Substitutions in a nanobody against RutC

The target is aminoacrylate peracid reductase RutC, from Pseudomonadota: MNAITRIESNPKLSRAVVHNGVAWFSGIVATDWSEDIAGQTRQVLARLDELLEGVGSNRSRILSAQIWMKDMVADFDRINEVWSQWFTPGETPARATSQVTFDEADIRLELIVVAAVKA

The starting nanobody, numbered sequentially like the target, is: QVQLVESGGGLVQAGDSLRVSCAGSGFTGPPFRMGWFRQAPGKEREFVASIGVFGGEKYADSVRGRFTISRDNAESMMYLQMNSLKPEDTAVYYCAASGWGGGSRPSPGGYAYWGQGTQVTVSS

This is the structural model for those sequences.
């Protein structure tokens, strides 16, 4: 059996799980929810850069992303502006975007990422 | 319960080297990121260096080229090798580790656990 590495775990979840050159990250939300969708997205993407770097990955190695949004009608165009500018052209991941209900009223997005890890 | 304990501080002369260590216990899986911070008398605690679970070292400009951070995930240890020490490096050095703290959501600032510190004093 190939090893499964569980990084930064508690009784409910791990920050990341690494197996066979792939990292699965737990969901990422902003730390300052007083900001609008653009501000929260920038916080989430900055955090994602830190997490990717920590496992030997980078934004060009993201395989899939799910964006869960509080309000797609209000925020979809604005989040896409921030999102698309963050990637090198031609290196965007597979993506799905959905509207969801959050347990905290001010959270505007949660990002779920799977990425390739350097060998 | 997660605990971090620093050791290896002491009094040295300018130009000397010193290695401080951080021993961790109580983790479930290695912390995603560990770091060293320092606080001189009358100053705010400042970042020194950090290292991710698989590498990815970062350094404050004031120590780049002189200090080297490393970690041993199997032994739950982190180290800071400090070379070419200057009187300005005098401070209490704290180790820190990322984590969840008491909840399932990310904590602001990224570090959930802190040691009590070890004194490093560099005389001229």
């Amino acid at each position: 059996m190939n090893a499964i590495t569980r990084i930064e775990s508690n009784p409910k979840l791990s920050r990341a799980v690494v197996h066979n050159g792939v990292a699965w990250f737990s969901g990422i939300v902003a730390t300052d929810w007083s900001e609008d969708i653009a501000g929260q997205t920038r916080q989430v993407l900055a955090r994602l850069d830190e997490l990717l770097e920590g496992v030997g990955s980078n934004r060009s190695r993201i395989l899939s992303a799910q964006i869960w949004m509080k309000d797609m009608v209000a925020d979809f165009d604005r989040i896409n502006e921030v999102w698309s500018q963050w990637f090198t052209p031609g290196e965007t991941p597979a993506r799905a975007t959905s509207q969801v209900t959050f347990d905290e009223a001010d959270i505007r997005l949660e990002l779920i990422v799977v990425a390739a890890v350097k060998a | 319960q997660v605990q971090l304990v620093e050791s290896g501080g002491g009094l040295v002369q300018a130009g000397d080297s010193l290695r401080v260590s951080c021993a961790g216990s109580g983790f479930t899986g290695p912390p995603f990121r560990m770091g060293w911070f320092r606080q001189a008398p009358g100053k705010e605690r400042e970042f020194v260096a950090s290292i991710g679970v698989f590498g990815g070292e970062k350094y404050a400009d004031s120590v780049r080229g002189r200090f080297t951070i490393s970690r041993d995930n199997a032994e739950s240890m982190m180290y800071l090798q400090m070379n070419s020490l200057k009187p300005e490096d005098t401070a209490v050095y704290y180790c820190a580790a990322s984590g969840w703290g008491g909840g399932s959501r990310p904590s602001p600032g990224g570090y959930a656990y802190w040691g009590q510190g070890t004194q490093v004093t560099v005389s001229s």

Nothing here is measured: the structures are computed, and the effects on binding are predictions from scoring them.

Trial 1. The binder's Trp100, in CDR3, lies against target Glu8, Asn10, Leu13 and Arg15 and hydrogen-bonds to the Glu8 backbone. What does W100R do? Result: The variant is far less likely to bind, by the model, and the starting design stays. No reliable pose emerges. Arginine probably cannot replace the broad ring, and it would bring positive charge near target Arg15.

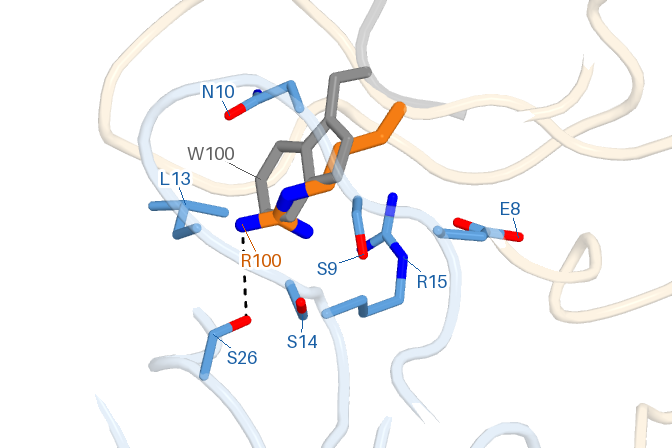
W100R, with the old side chain gray, the new one orange, and target residues including Glu8, Leu13 and Arg15 blue. Throughout, dashed lines are the polar contacts of just the one model drawn; the text goes by what most predictions agree on, which may be fewer bonds.

Trial 2. Gly52, in the binder's CDR2, only grazes Gly54 of the target's helix. What happens with G52S? Result: The substitution is predicted to boost binding and enters the working design. Ser52 rests on target Gly54 and hydrogen-bonds to its backbone. A small side chain probably fills space left between the two glycines.

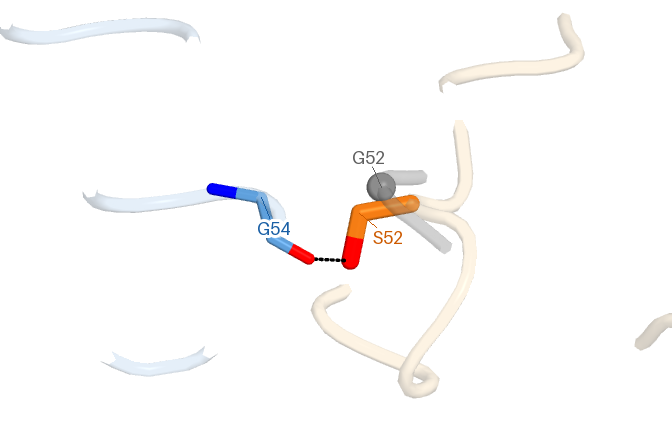
G52S beside target Gly54.

Trial 3. S52A removes the hydroxyl through which the binder's Ser52 bonds to target Gly54. How does alanine compare? Result: It is superior by the score and is carried forward. Ala52 still touches target Gly54, though the hydrogen bond is gone and binder Phe32 loses contact with target Phe25. A small, snug side chain seems to matter more here than a polar one.

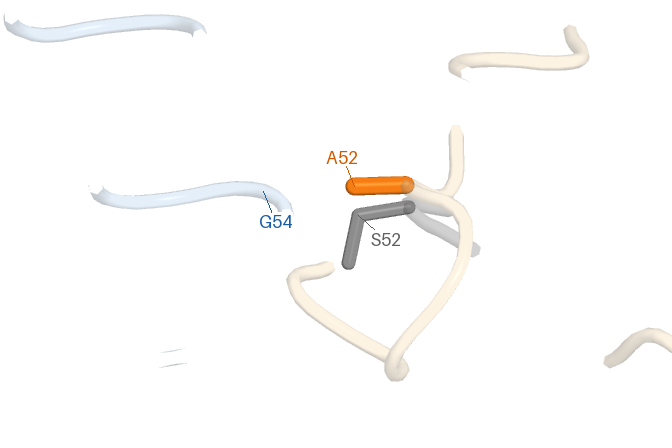
S52A beside target Gly54.

Trial 4. The binder's Thr28, in CDR1, touches target Ser9, and their backbones share a hydrogen bond. What comes of T28I? Result: Predicted binding is about the same, so threonine stays. Ile28 keeps both contacts and also reaches target Asn10. Either branched side chain apparently suits this loop.

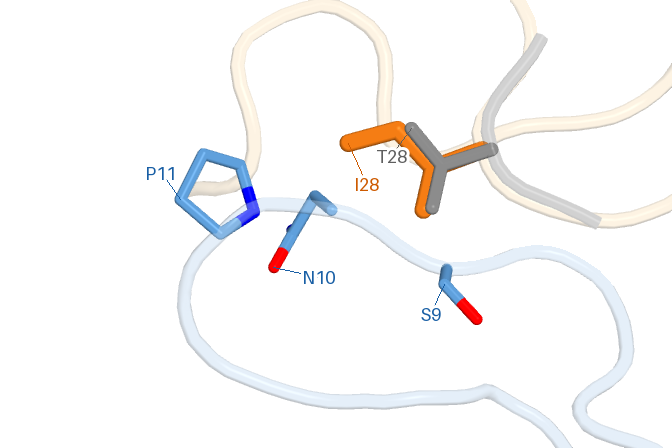
T28I with target Ser9, Asn10 and Pro11.

Trial 5. The working design now has Ala52, and its Trp100 still covers target Glu8, Asn10, Leu13 and Arg15. How does W100R fare in this setting? Result: It is far inferior by the score and is dropped. This time there is a pose, in which Arg100 hydrogen-bonds to target Ser26 but loses Asn10 and the bond to the Glu8 backbone. Its charge sits close to target Arg15, so repulsion probably adds to the cost of losing the ring.

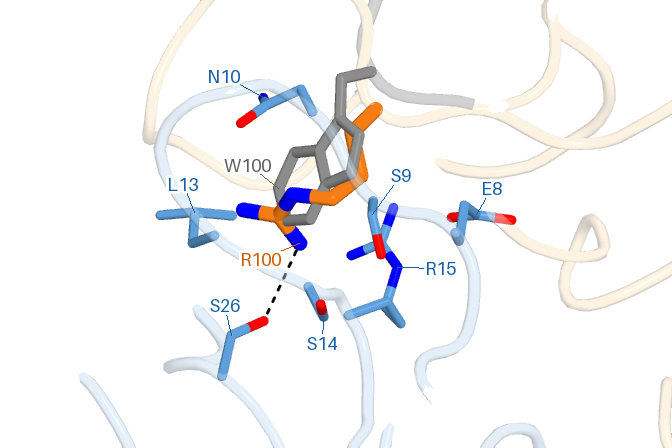
W100R with target Glu8, Asn10, Leu13, Arg15 and Ser26.

Trial 6. Gly29, in the binder's CDR1, brushes target Arg6 and Glu8. What follows when G29F puts a ring there? Result: The model makes binding far less likely, and glycine stays. With no dependable pose, we can only infer that the ring is too bulky for this spot.

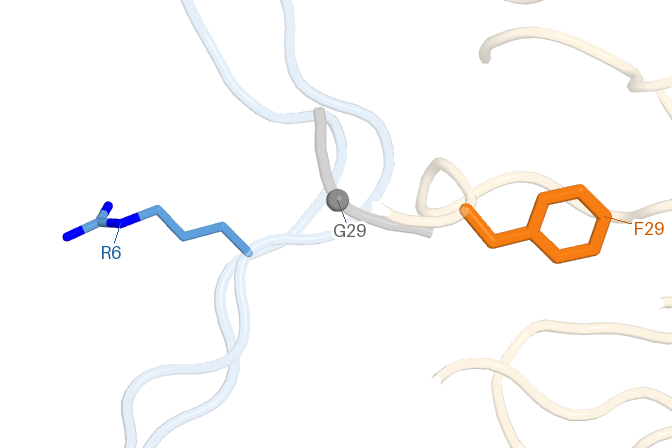
G29F, laid onto the earlier design's pose, near target Arg6.

Trial 7. The binder's Ser98, in CDR3, hydrogen-bonds to target Glu8. Does the extra methyl group of S98T matter? Result: The score is essentially level, and the working design is unchanged. Thr98 makes the same bond, suggesting that either small hydroxyl side chain can serve the target's carboxylate.

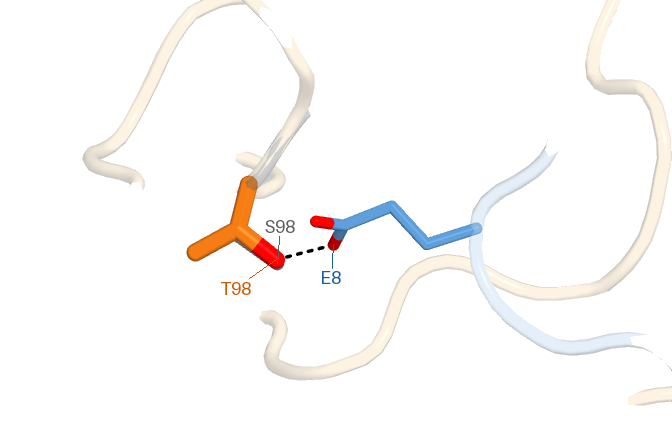
S98T beside target Glu8.

Trial 8. The binder's Phe32 nestles among target Ile7, Glu8, Arg15, Leu51, Gly54 and Val55. Its Val53 touches target Ile7, its Phe54 meets target Ile7, Val18 and Val55, and its Ser98 bonds to target Glu8. What does F32S/V53F/F54L/S98M do? Result: The set is predicted to diminish binding greatly and is discarded. Ser32 holds only target Glu8, Leu54 loses target Ile7 and Val18, and Met98 makes no hydrogen bond, although Phe53 adds target Thr5. Stripping two rings from a hydrophobic patch is a plausible cause, but no substitution is isolated.

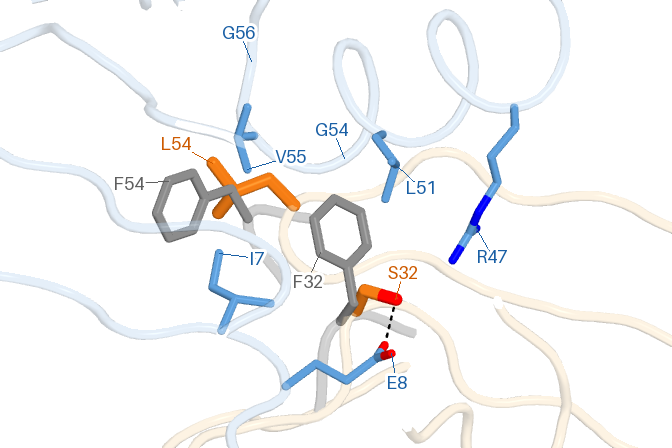
F32S and F54L with target Ile7, Glu8, Leu51, Gly54 and Val55.

Trial 9. Pro31, in the binder's CDR1, makes only glancing contact with target Ile7 and Glu8. What is the effect of P31N? Result: By the model, the variant is much less likely to bind, so proline stays. No trustworthy pose is found. Such slight contacts do not explain the loss; proline may instead hold the loop in shape for its neighbour Phe32.

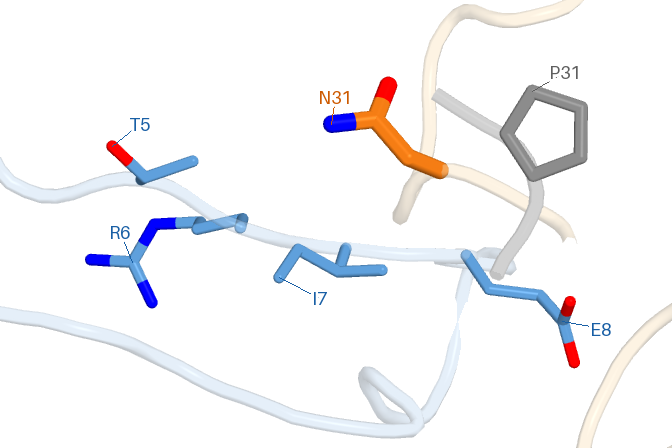
P31N, laid onto the earlier design's pose, near target Ile7 and Glu8.

Trial 10. On the binder, Thr28 touches target Ser9, Arg33 grazes target Glu8, Lys58 forms a salt bridge with target Glu53, and Ser98 bonds to target Glu8. How does T28R/R33N/K58R/S98R fare? Result: It is far inferior by the score and is set aside. Arg28 extends to target Asn10 and Pro11, Asn33 has no lasting contact, and Arg58 keeps the bridge. Arg98 trades its bond for a bridge to target Glu50, close to the like charge of target Arg47. That trade may be costly, though the substitutions cannot be judged separately.

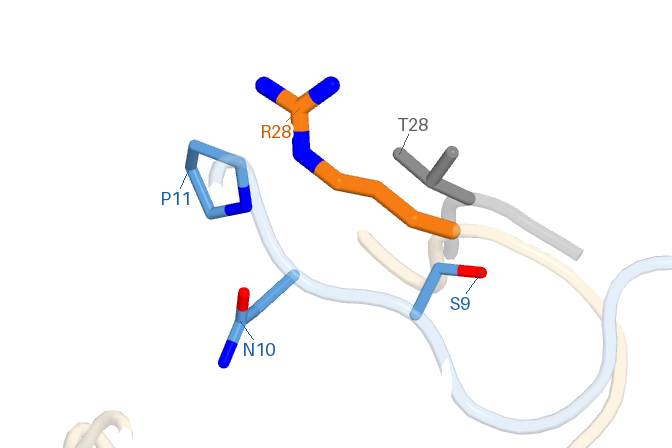
T28R with target Ser9, Asn10 and Pro11.

Trial 11. The binder's Thr28 sits on target Ser9, its Gly29 and Arg33 hardly reach the target, and its Ser98 bonds to target Glu8. What does T28I/G29S/R33F/S98T bring? Result: The set is predicted to boost binding, and all four substitutions join the working design. Ile28 lies along target Ser9, Asn10 and Pro11, without the earlier backbone bond. Ser29 hydrogen-bonds to the backbone of target Arg6, Glu8 and Ser9. Phe33 settles on target Glu50 and Gly54, while Thr98 keeps the Glu8 bond. Since T28I and S98T were each neutral alone, the gain may come from the other two or from the combination.

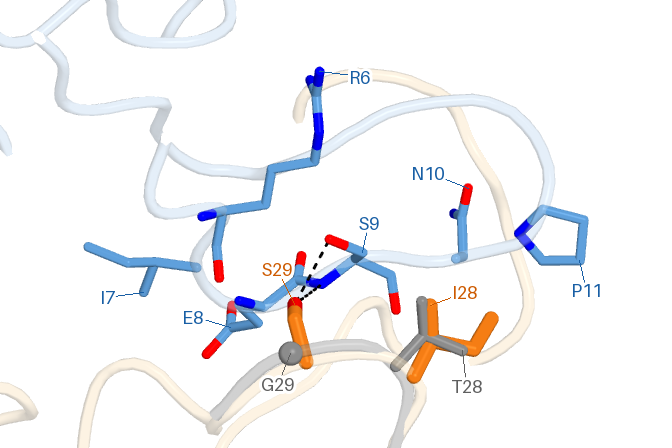
G29S and T28I along the target stretch from Arg6 to Pro11.

Trial 12. The binder's Phe54 now covers target Thr5, Ile7, Val18 and Val55. Its Pro31 brushes target Ile7 and Glu8, its Ser104 target Lys12, and its Pro106 target Leu13. What happens with P31I/F54I/S104D/P106M? Result: Binding becomes far less likely, by the model, and none is kept. There is no reliable pose to inspect. Losing Pro31 was costly in trial 9 and may be again, but the smaller side chain at binder position 54 or the other changes could contribute.

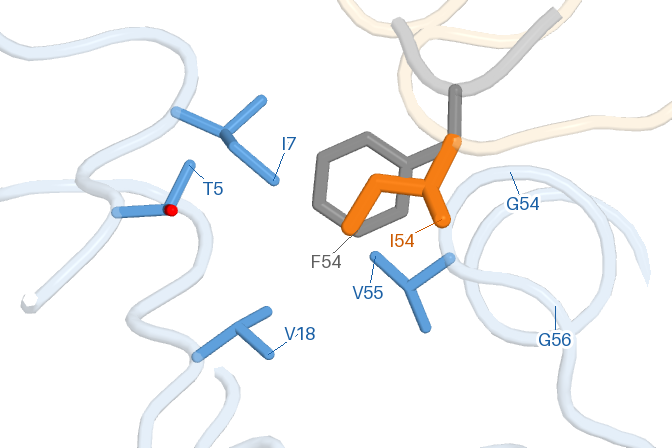
F54I with target Thr5, Ile7, Val18 and Val55.

Trial 13. On the binder, Ser29 bonds to the target backbone, Phe33 rests on target Glu50 and Gly54, Trp100 bonds to target Glu8, and Pro106 grazes target Leu13. What comes of S29G/F33Y/W100F/P106L? Result: By the score, the variant is far inferior, and it is dropped. Tyr33 gains hydrogen bonds to the backbone of target Glu50 and Gly54, but Gly29 and Phe100 make none, and Leu106 has no steady contact. Binder Arg105 also switches its salt bridge from target Asp103 to Glu53. The lost bonds around target Glu8 may outweigh the new ones.

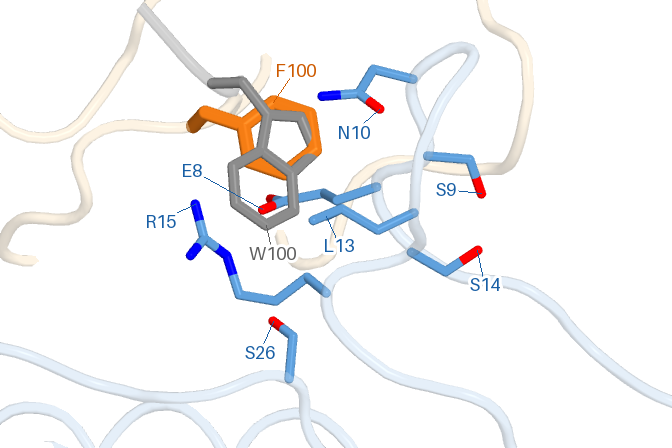
W100F with target Ser9, Asn10, Leu13 and Arg15.

Trial 14. The binder's Ile28 lies along target Ser9, Asn10 and Pro11. How does the polar side chain of I28Q compare? Result: It is predicted to diminish binding, so isoleucine stays. Gln28 only skims those residues. A compact, branched side chain probably fits this loop better than a long, flexible one.

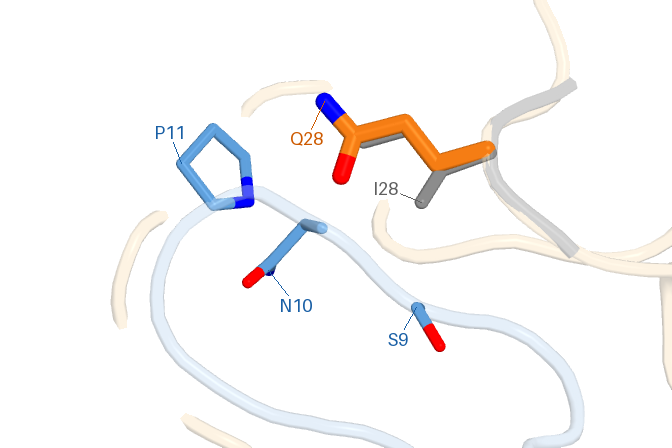
I28Q with target Ser9, Asn10 and Pro11.

Trial 15. The binder's Phe32 spans the target's strands and helix, its Phe33 rests on that helix, its Val53 touches target Ile7, and its Arg105 pairs with target Asp103. What does F32L/F33T/V53H/R105K do? Result: The model rates it much less likely to bind, and the working design stands. His53 and Lys105 preserve the old contacts. Leu32 loses its packing against target Glu8, Arg15, Ala16, Phe25 and Val55, and Thr33 leaves the helix. The missing rings are the likeliest cause, though neither is tested alone.

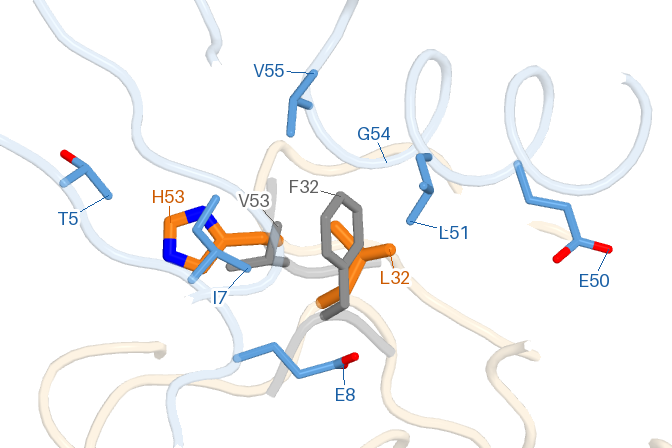
F32L and V53H with target Ile7, Glu8, Leu51, Gly54 and Val55.

Trial 16. Pro30, in the binder's CDR1, shares a backbone hydrogen bond with target Glu8. What is the effect of P30R? Result: Arginine is inferior by the score and is not adopted. The bond survives, so the contacts do not explain the decline. Proline's stiffness may help shape the loop.

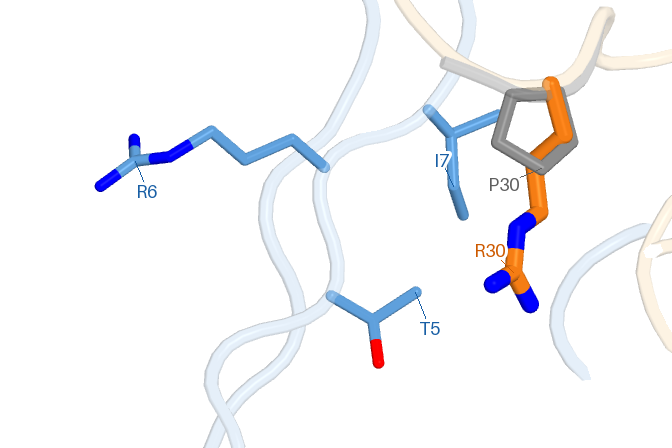
P30R near target Thr5, Arg6 and Ile7.

Trial 17. The binder's Ser29 and Trp100 both bond to the backbone of target Glu8, its Phe33 lies on the target helix, and its Arg105 pairs with target Asp103. How does S29G/F33Y/W100F/R105Y fare? Result: A large drop in binding is predicted, and the set is rejected. Tyr33 again bonds to the helix backbone, Gly29 and Phe100 lack their predecessors' hydrogen bonds, and Tyr105 finds no stable partner. The similar fall in trial 13 points toward the three shared substitutions without singling one out.

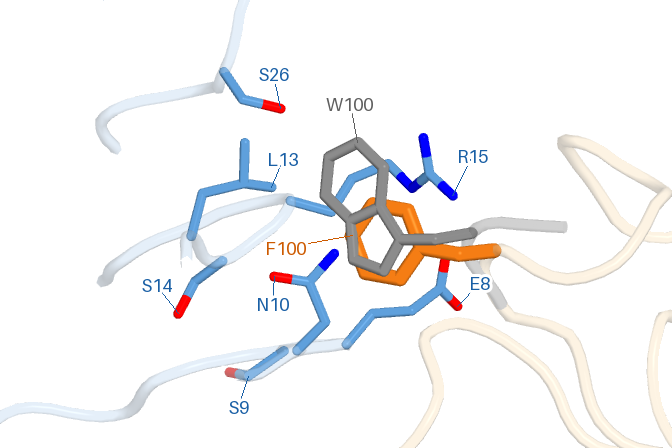
W100F with target Glu8, Ser9, Asn10, Leu13 and Arg15.

The best design comes from trial 11 and differs from the start by T28I/G29S/R33F/G52A/S98T. By the model it is far more likely to bind than the start, and its interface is predicted with confidence. Its sequence is: QVQLVESGGGLVQAGDSLRVSCAGSGFISPPFFMGWFRQAPGKEREFVASIAVFGGEKYADSVRGRFTISRDNAESMMYLQMNSLKPEDTAVYYCAATGWGGGSRPSPGGYAYWGQGTQVTVSS

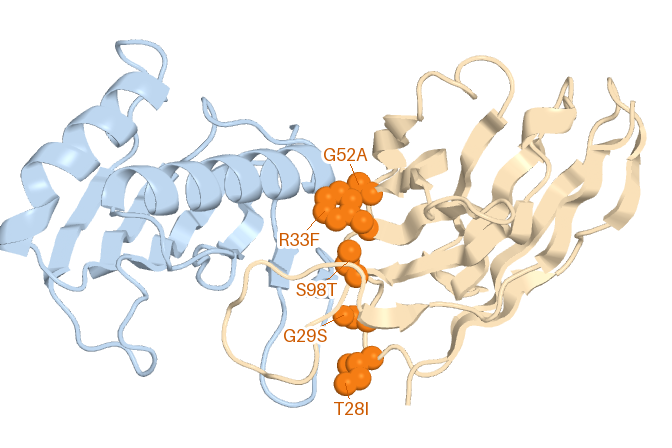
The final complex, with the target pale blue, the binder pale orange and side chains that differ from the start as orange spheres.

What does this target want from a binder? The predictions favor aromatic rings over its largely hydrophobic strand and helix surface: binder Phe32 among target Ile7, Phe25, Leu51 and Val55, binder Phe54 on target Ile7, Val18 and Val55, and binder Phe33 on target Glu50 and Gly54. Support for these comes from contacts and combined substitutions. Single substitutions support tryptophan over arginine at binder position 100, against target Leu13 and Arg15, and alanine at binder position 52, facing target Gly54.

Around the target's Glu8 loop, the favored design has a branched side chain at binder position 28, small hydroxyl side chains at 29 and 98, and prolines at 30 and 31. Binder Lys58 and Arg105 supply salt bridges to target Glu53 and Asp103. The predictions argue against bulk at binder position 29, glutamine at 28, replacing either CDR1 proline, shrinking the aromatic side chains, and placing positive charge beside target Arg15 or, less certainly, target Arg47.